User: The target is a DUSAM domain-containing protein from Myxococcus, possibly just one domain of it: MSDELDWDPIRTLARRVLQGGEGLVLTDDIRTLLERTAREVGIGISEATDLLATDAGARTLLEECARRIREGSSRMVSSLNQMYRHKRAGDFDAARQVMRDVLAVERVPHYREVAQGQLDEMSDDP

The starting minibinder is: MDLAELLERLFENEAYWEEFESIMRRILRELGIDSEDDIDEIIDFFMLSLYIIYQRLRRRRRRR

Computed backbone of the complex, before any changes:
Amino acid sequence: MSDELDWDPIRTLARRVLQGGEGLVLTDDIRTLLERTAREVGIGISEATDLLATDAGARTLLEECARRIREGSSRMVSSLNQMYRHKRAGDFDAARQVMRDVLAVERVPHYREVAQGQLDEMSDDP
Amino acid sequence: MDLAELLERLFENEAYWEEFESIMRRILRELGIDSEDDIDEIIDFFMLSLYIIYQRLRRRRRRR
Repeated sequence: MSDELDWDPIRTLARRVLQGGEGLVLTDDIRTLLERTAREVGIGISEATDLLATDAGARTLLEECARRIREGSSRMVSSLNQMYRHKRAGDFDAARQVMRDVLAVERVPHYREVAQGQLDEMSDDP
Repeated sequence: MDLAELLERLFENEAYWEEFESIMRRILRELGIDSEDDIDEIIDFFMLSLYIIYQRLRRRRRRR
């Protein structure tokens, strides 16, 4: 599979618009980027389409995409650290529960795949 | 020692993990990045990327 996940473009746009104060102009390229990123972070097609009807909605979609990417990354790193702490202590039930807790709240498919992969790896542990 | 074993030492040794993160933060600040949110984002992205690479390498070892 040549499915490459590249969030650098959306991060760059978010920095310029949300932190840098640039106006968001909904060009065809920006629309395509926002539509793609929305799918990648688990935002429904209908919700994304409705938001992209206006410049204000497009800004809202950009904010939510950026938020899901940033919060998901932070959650995964923190949760992985906690999972390893439990594994070092020999408490594999607690380690698995950390990943199940991530899956209970995580909407981004990429981050869900990481969490599920950890659960699969620990199915062979005590 | 293969790469998966080296990465395992990094992720399963709390002292090395903490020192690695500290060094990265120092370097990013020396490069002029003064937003702690930006530093945190870069650190989180890098660490998660390394972990994903480690998991792929570990799966390959176990399937041999």

How does it sit?

Expert: Its third helix lies along the target's helices. Binder Met47, Leu48, Tyr51 and Ile52 cover a largely hydrophobic patch, including target Met76, Val77, Leu80 and Val114, while binder Phe11 and Trp17 meet target Tyr84 and Asn81. Salt bridges flank the patch. All structures and outcomes here are computed predictions, not experimental measurements.

User: Should glutamate in place of Gln55 go into the next round?

Expert: No, it is predicted to undermine binding. Gln55 grazes target Val114, Gly117 and Gln118, and the variant has no reliable pose. A charge may suit this partly nonpolar spot poorly.

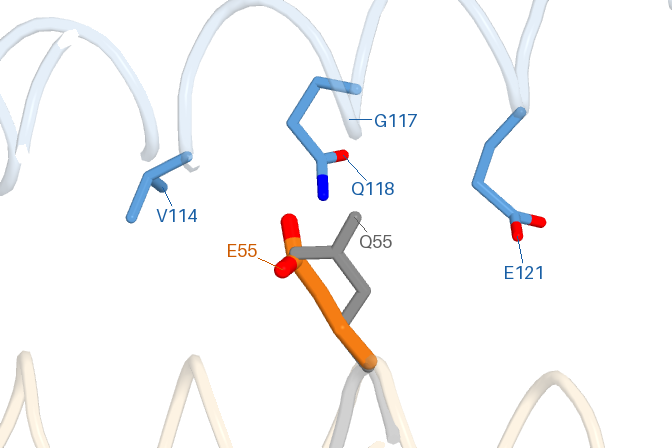
Glutamate in place of Gln55, overlaid on the earlier pose near target Val114 and Glu121, with the old side chain gray, the new orange and target residues blue. These views use one predicted model apiece and draw its polar contacts as dashes; the description keeps to bonds found in a majority of the models.

User: Does asparagine in place of Asp44 improve the fit?

Expert: Yes, predicted binding improves, so it is kept. Asp44 pairs with target Arg70 and touches Val77; asparagine gives up the salt bridge and rests against Ser73 and Val77. A neutral amide probably costs less to bury there.

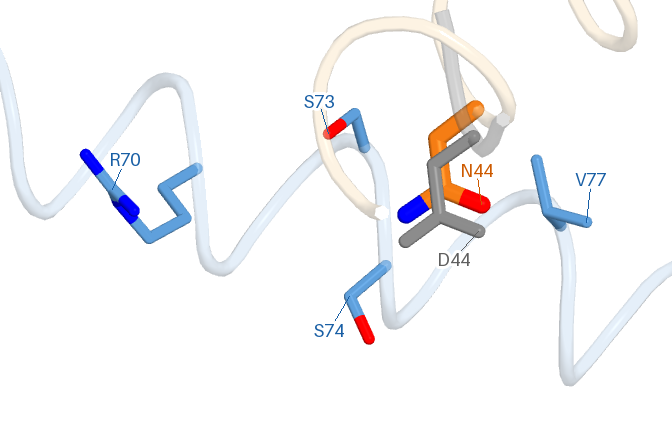
Asparagine in place of Asp44, with target Arg70, Ser73 and Val77.

User: How does tyrosine in place of Glu41, with leucine in place of Arg62, fare?

Expert: Far worse than the best design so far, in the model. Glu41's salt bridges to target Arg11 and Arg70 and Arg62's to Glu121 are no longer possible, and no dependable pose emerges. Either loss could be responsible.

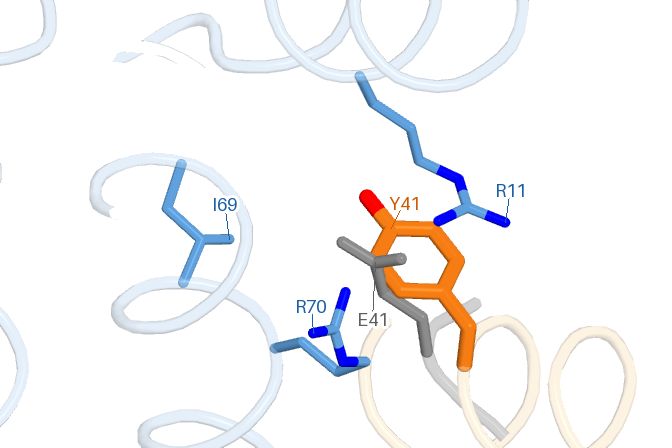
Tyrosine in place of Glu41, with target Arg11 and Arg70.

User: Is histidine in place of both Asn13 and Asp37, with arginine in place of Tyr51, better, worse or the same?

Expert: Much worse, by prediction, and the pose is uncertain. Asn13 and Asp37 only brush the target, whereas Tyr51 lies against target Leu80 and hydrogen-bonds to Tyr84 and Gln118. Swapping that ring for a charge is the likeliest cause, though it is not isolated.

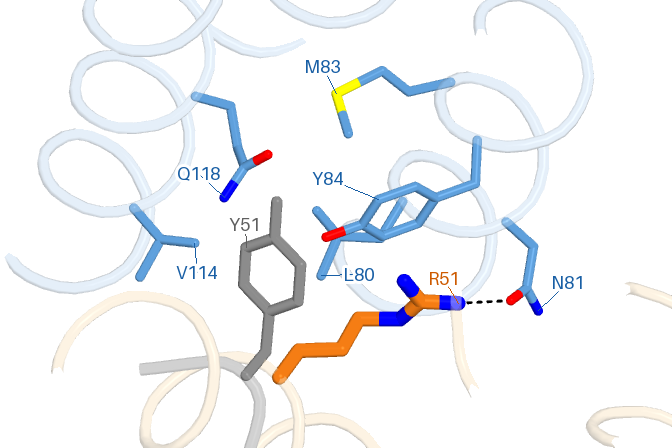
Arginine in place of Tyr51, with target Leu80, Tyr84 and Gln118.

User: How do threonine in place of Asp2, arginine in place of Trp17 and methionine in place of Gln55 stack up together?

Expert: They are predicted to fall far behind, without a settled pose. Asp2 has no lasting contact and Gln55 little, but Trp17 covers target Leu80, Asn81 and Tyr84. Losing its broad ring is a plausible explanation, though the changes cannot be separated.

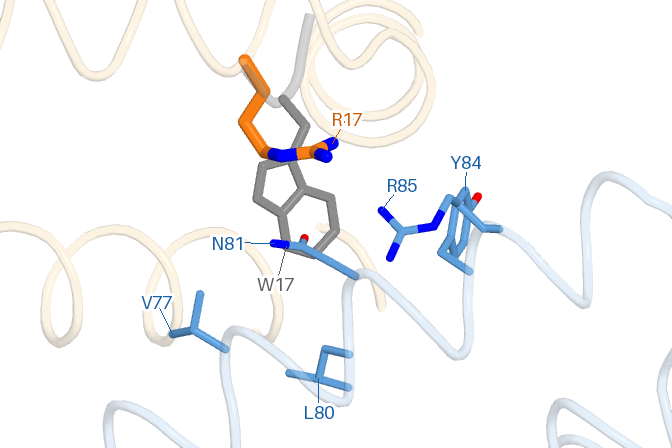
Arginine in place of Trp17, with target Leu80, Asn81 and Tyr84.

User: Would you expect glycine in place of Asp37 to loosen the hold?

Expert: No, the modelled hold is about the same. Asp37 only skims target Arg70, so little is lost. Aspartate stays.

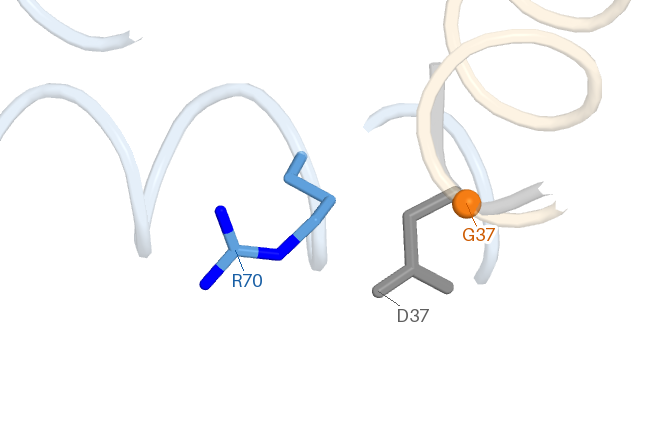
Glycine in place of Asp37, with target Arg70.

User: Should valine in place of Ile39 go forward?

Expert: It is optional, as predicted binding seems unaffected. Neither side chain steadily touches the target, and isoleucine stays.

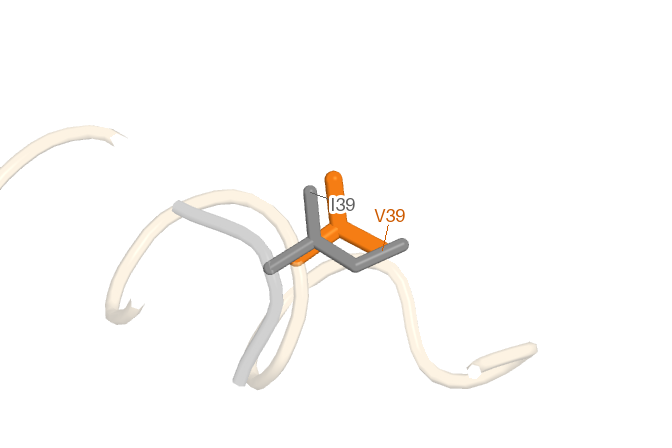
Valine in place of Ile39, with no target residue close enough to show.

User: Do leucine in place of Phe45 and valine in place of both Leu48 and Ile52 improve complementarity?

Expert: Yes, computed binding improves, and all three carry forward. Phe45 hardly reaches target Arg11, while leucine nestles among Trp7, Arg11, Ile69 and Ser73. Val48 keeps its predecessor's contacts with target Met76 and Tyr111; Val52 makes lighter contact with Val114. Smaller side chains may let the helix seat better, although binder Trp17 and Met47 lose some packing.

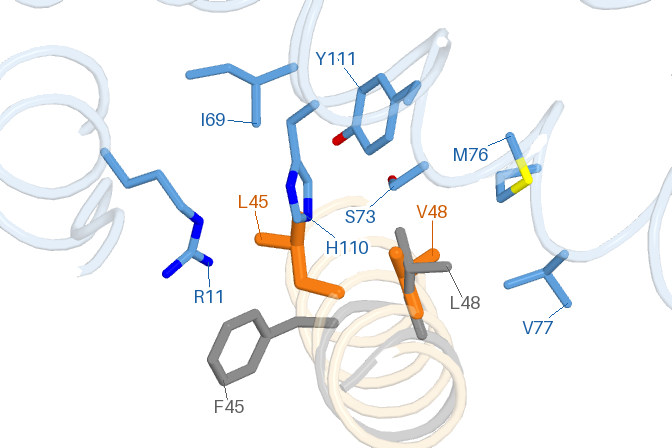
Valine in place of Leu48 and leucine in place of Phe45, with target Ile69, Ser73, Met76 and Tyr111.

User: How does glutamate in place of Arg58 fare?

Expert: Far worse in the prediction, with no trustworthy pose. Arg58 sits near target Lys87 but forms a salt bridge with Glu121. Reversing its charge probably turns that attraction into repulsion.

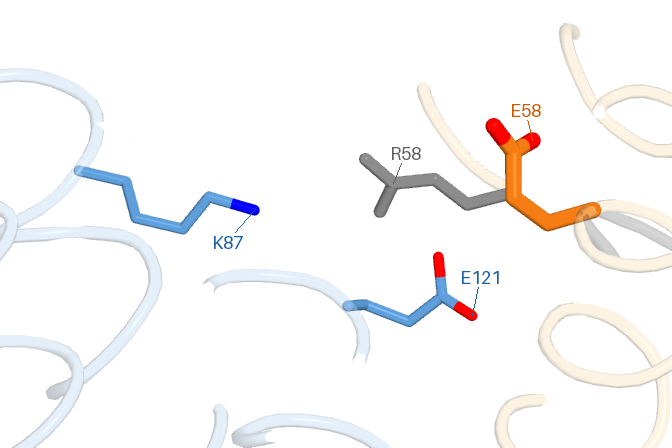
Glutamate in place of Arg58, overlaid on the earlier pose, with target Lys87 and Glu121.

User: Is tryptophan in place of Glu12 better, worse or the same?

Expert: Predicted to be about the same, so it is not kept. Glu12 touches target Tyr84 and makes a backbone hydrogen bond to Arg88. Tryptophan meets Leu80 and Val114 instead, but the binder's pose differs, so this is more than a local swap.

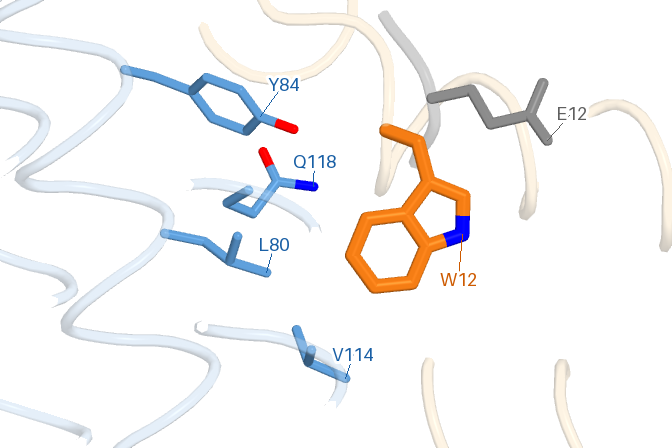
Tryptophan in place of Glu12, with the old binder overlaid on the new pose, near target Leu80 and Val114.

User: How does aspartate in place of Glu41, with alanine in place of Arg59, stack up?

Expert: Far behind on predicted binding. Glu41 bridges target Arg11 and Arg70, but the shorter aspartate reaches only Arg70, and binder Leu45 loses Arg11 and Ser73. Alanine removes only faint contacts, so reach at position 41 probably matters more.

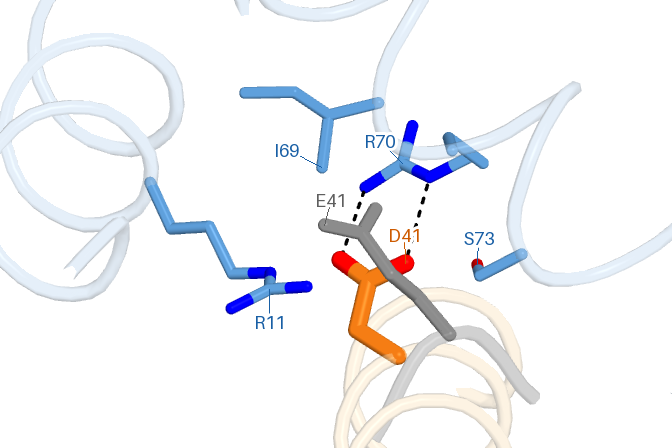
Aspartate in place of Glu41, with target Arg11 and Arg70.

User: Would lysine in place of Arg62 loosen the hold?

Expert: No, the expected hold is essentially unchanged. Either positive side chain pairs with target Glu121. Arginine stays.

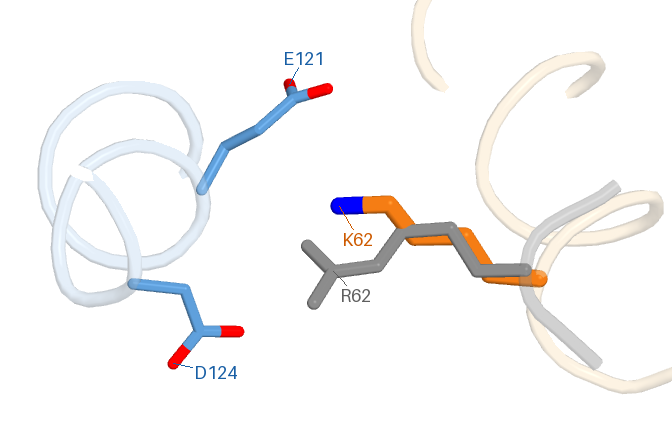
Lysine in place of Arg62, with target Glu121 and Asp124.

User: Should aspartate in place of Glu12 and phenylalanine in place of Tyr54 go forward?

Expert: They are optional and left out, with predicted binding about level. Aspartate loses the packing against target Tyr84 but keeps the backbone bond to Arg88. Either ring at position 54 only grazes Tyr84.

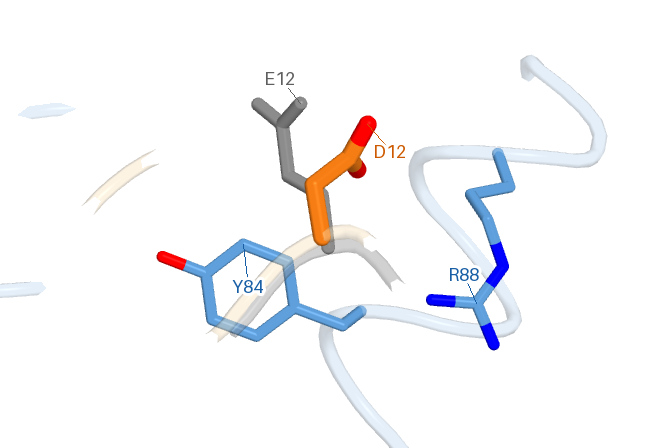
Aspartate in place of Glu12, with target Tyr84 and Arg88.

User: Does methionine in place of Gln55, on its own, improve the fit?

Expert: Yes, modelled binding improves, and it is kept. Gln55 now hydrogen-bonds to target Val114's backbone; methionine instead lies against Val114 and Gly117. Its nonpolar chain likely suits the open surface a glycine leaves. Binder Arg58 also gains contacts with target Gln118 and Glu121. This suggests the earlier trio containing methionine suffered from its other changes.

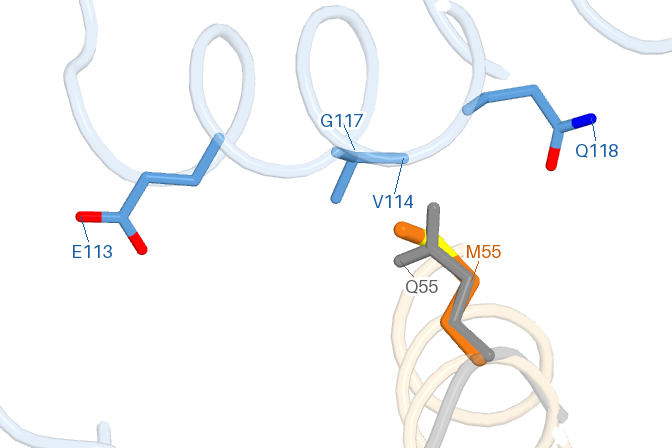
Methionine in place of Gln55, with target Val114 and Gly117.

User: How do tyrosine in place of Asp38, methionine in place of Tyr54 and histidine in place of Arg56 fare?

Expert: Much worse, by prediction. Tyrosine packs against and hydrogen-bonds to target Arg15, which Asp38 scarcely touches, and positions 54 and 56 stay peripheral. However, binder Glu41 loses its salt bridge to target Arg11, and Asn44 and Leu45 lose some packing. The bulky ring may disturb this end of the helix.

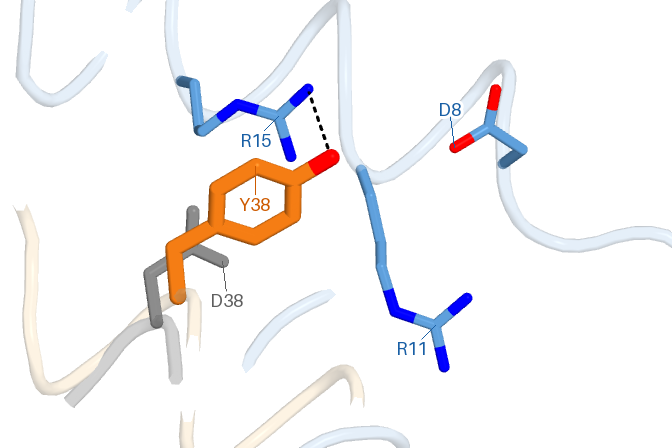
Tyrosine in place of Asp38, with target Arg11 and Arg15.

User: Are threonine in place of Val52, arginine in place of Met55 and valine in place of Arg62 better, worse or the same?

Expert: Far worse in the model. Threonine touches as lightly as valine, but arginine loses methionine's snug contact with target Val114 and Gly117, and Val62 gives up salt bridges to Glu121 and Asp124. Both losses may contribute.

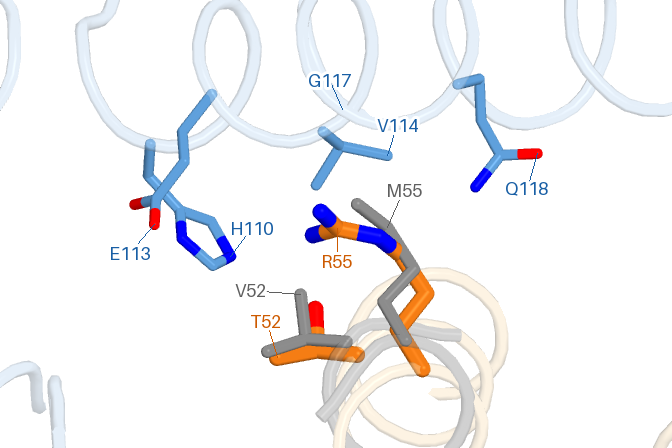
Arginine in place of Met55 and threonine in place of Val52, with target His110, Val114 and Gly117.

User: How does glutamate in place of Asp38, with phenylalanine in place of Tyr51, stack up?

Expert: Ahead on predicted binding, so both are kept. The longer glutamate makes a salt bridge with target Arg15. Phenylalanine retains the packing against Leu80, Tyr84, Val114 and Gln118 without tyrosine's hydrogen bonds, which therefore look dispensable. Neither change can be credited alone.

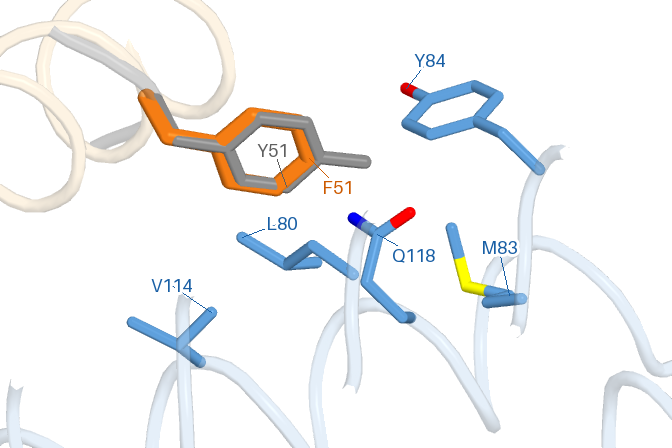
Phenylalanine in place of Tyr51, with target Leu80, Tyr84, Val114 and Gln118.

User: Would glycine in place of Ala15 loosen the hold?

Expert: No, the computed hold is much the same. Neither residue has a steady target contact, and alanine stays.

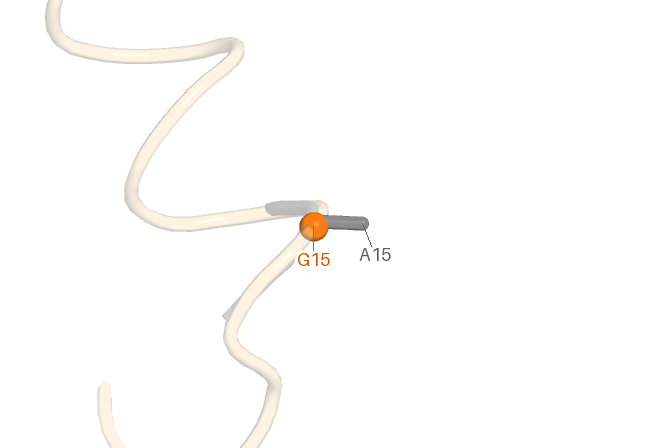
Glycine in place of Ala15, with no target residue close enough to show.

User: Should leucine in place of Met24 and aspartate in place of Ser35 go forward?

Expert: They are optional and not kept, as predicted binding hardly shifts. Neither position, in the second helix or the following loop, engages the target.

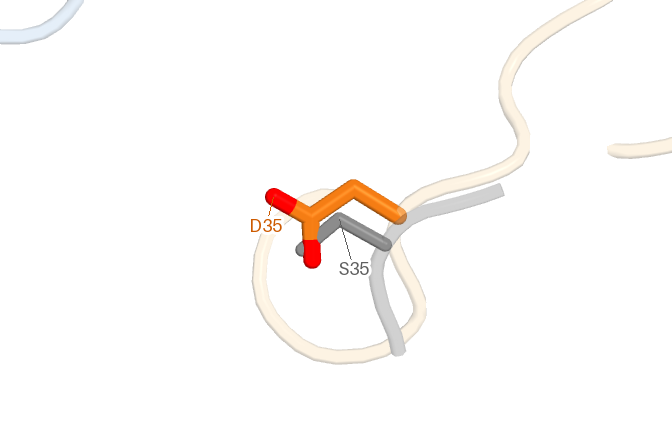
Aspartate in place of Ser35, with no target residue close enough to show.

User: Which design is best overall?

Expert: The one carrying Glu38, Asn44, Leu45, Val48, Phe51, Val52 and Met55. It is predicted to bind far better than the start, with a confidently modelled interface.

Its sequence is: MDLAELLERLFENEAYWEEFESIMRRILRELGIDSEDEIDEIINLFMVSLFVIYMRLRRRRRRR

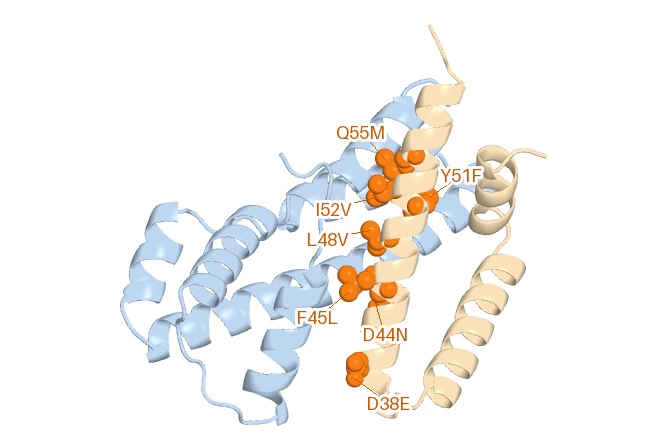
The final complex, with the target pale blue, the binder pale orange and changed side chains as orange spheres.

User: What does this target want from a binder?

Expert: The predictions favor an uncharged face along the third helix: asparagine at 44, compact hydrophobic residues at 45 and 48, an aromatic ring at 51 and methionine at 55. Binder Phe11 and Trp17 add aromatic cover around target Tyr84.

At the edges, they favor complementary charges with enough reach: glutamates at 38 and 41 for target Arg15 and Arg11, Glu14 for Arg85 and Arg88, and positive side chains at 58 and 62 near Glu121.

They argue against a negative charge at 44, 55 or 58. Less certainly, since these came with other changes, they disfavor arginine at 17, 51 or 55, tyrosine at 38, and replacing Glu41.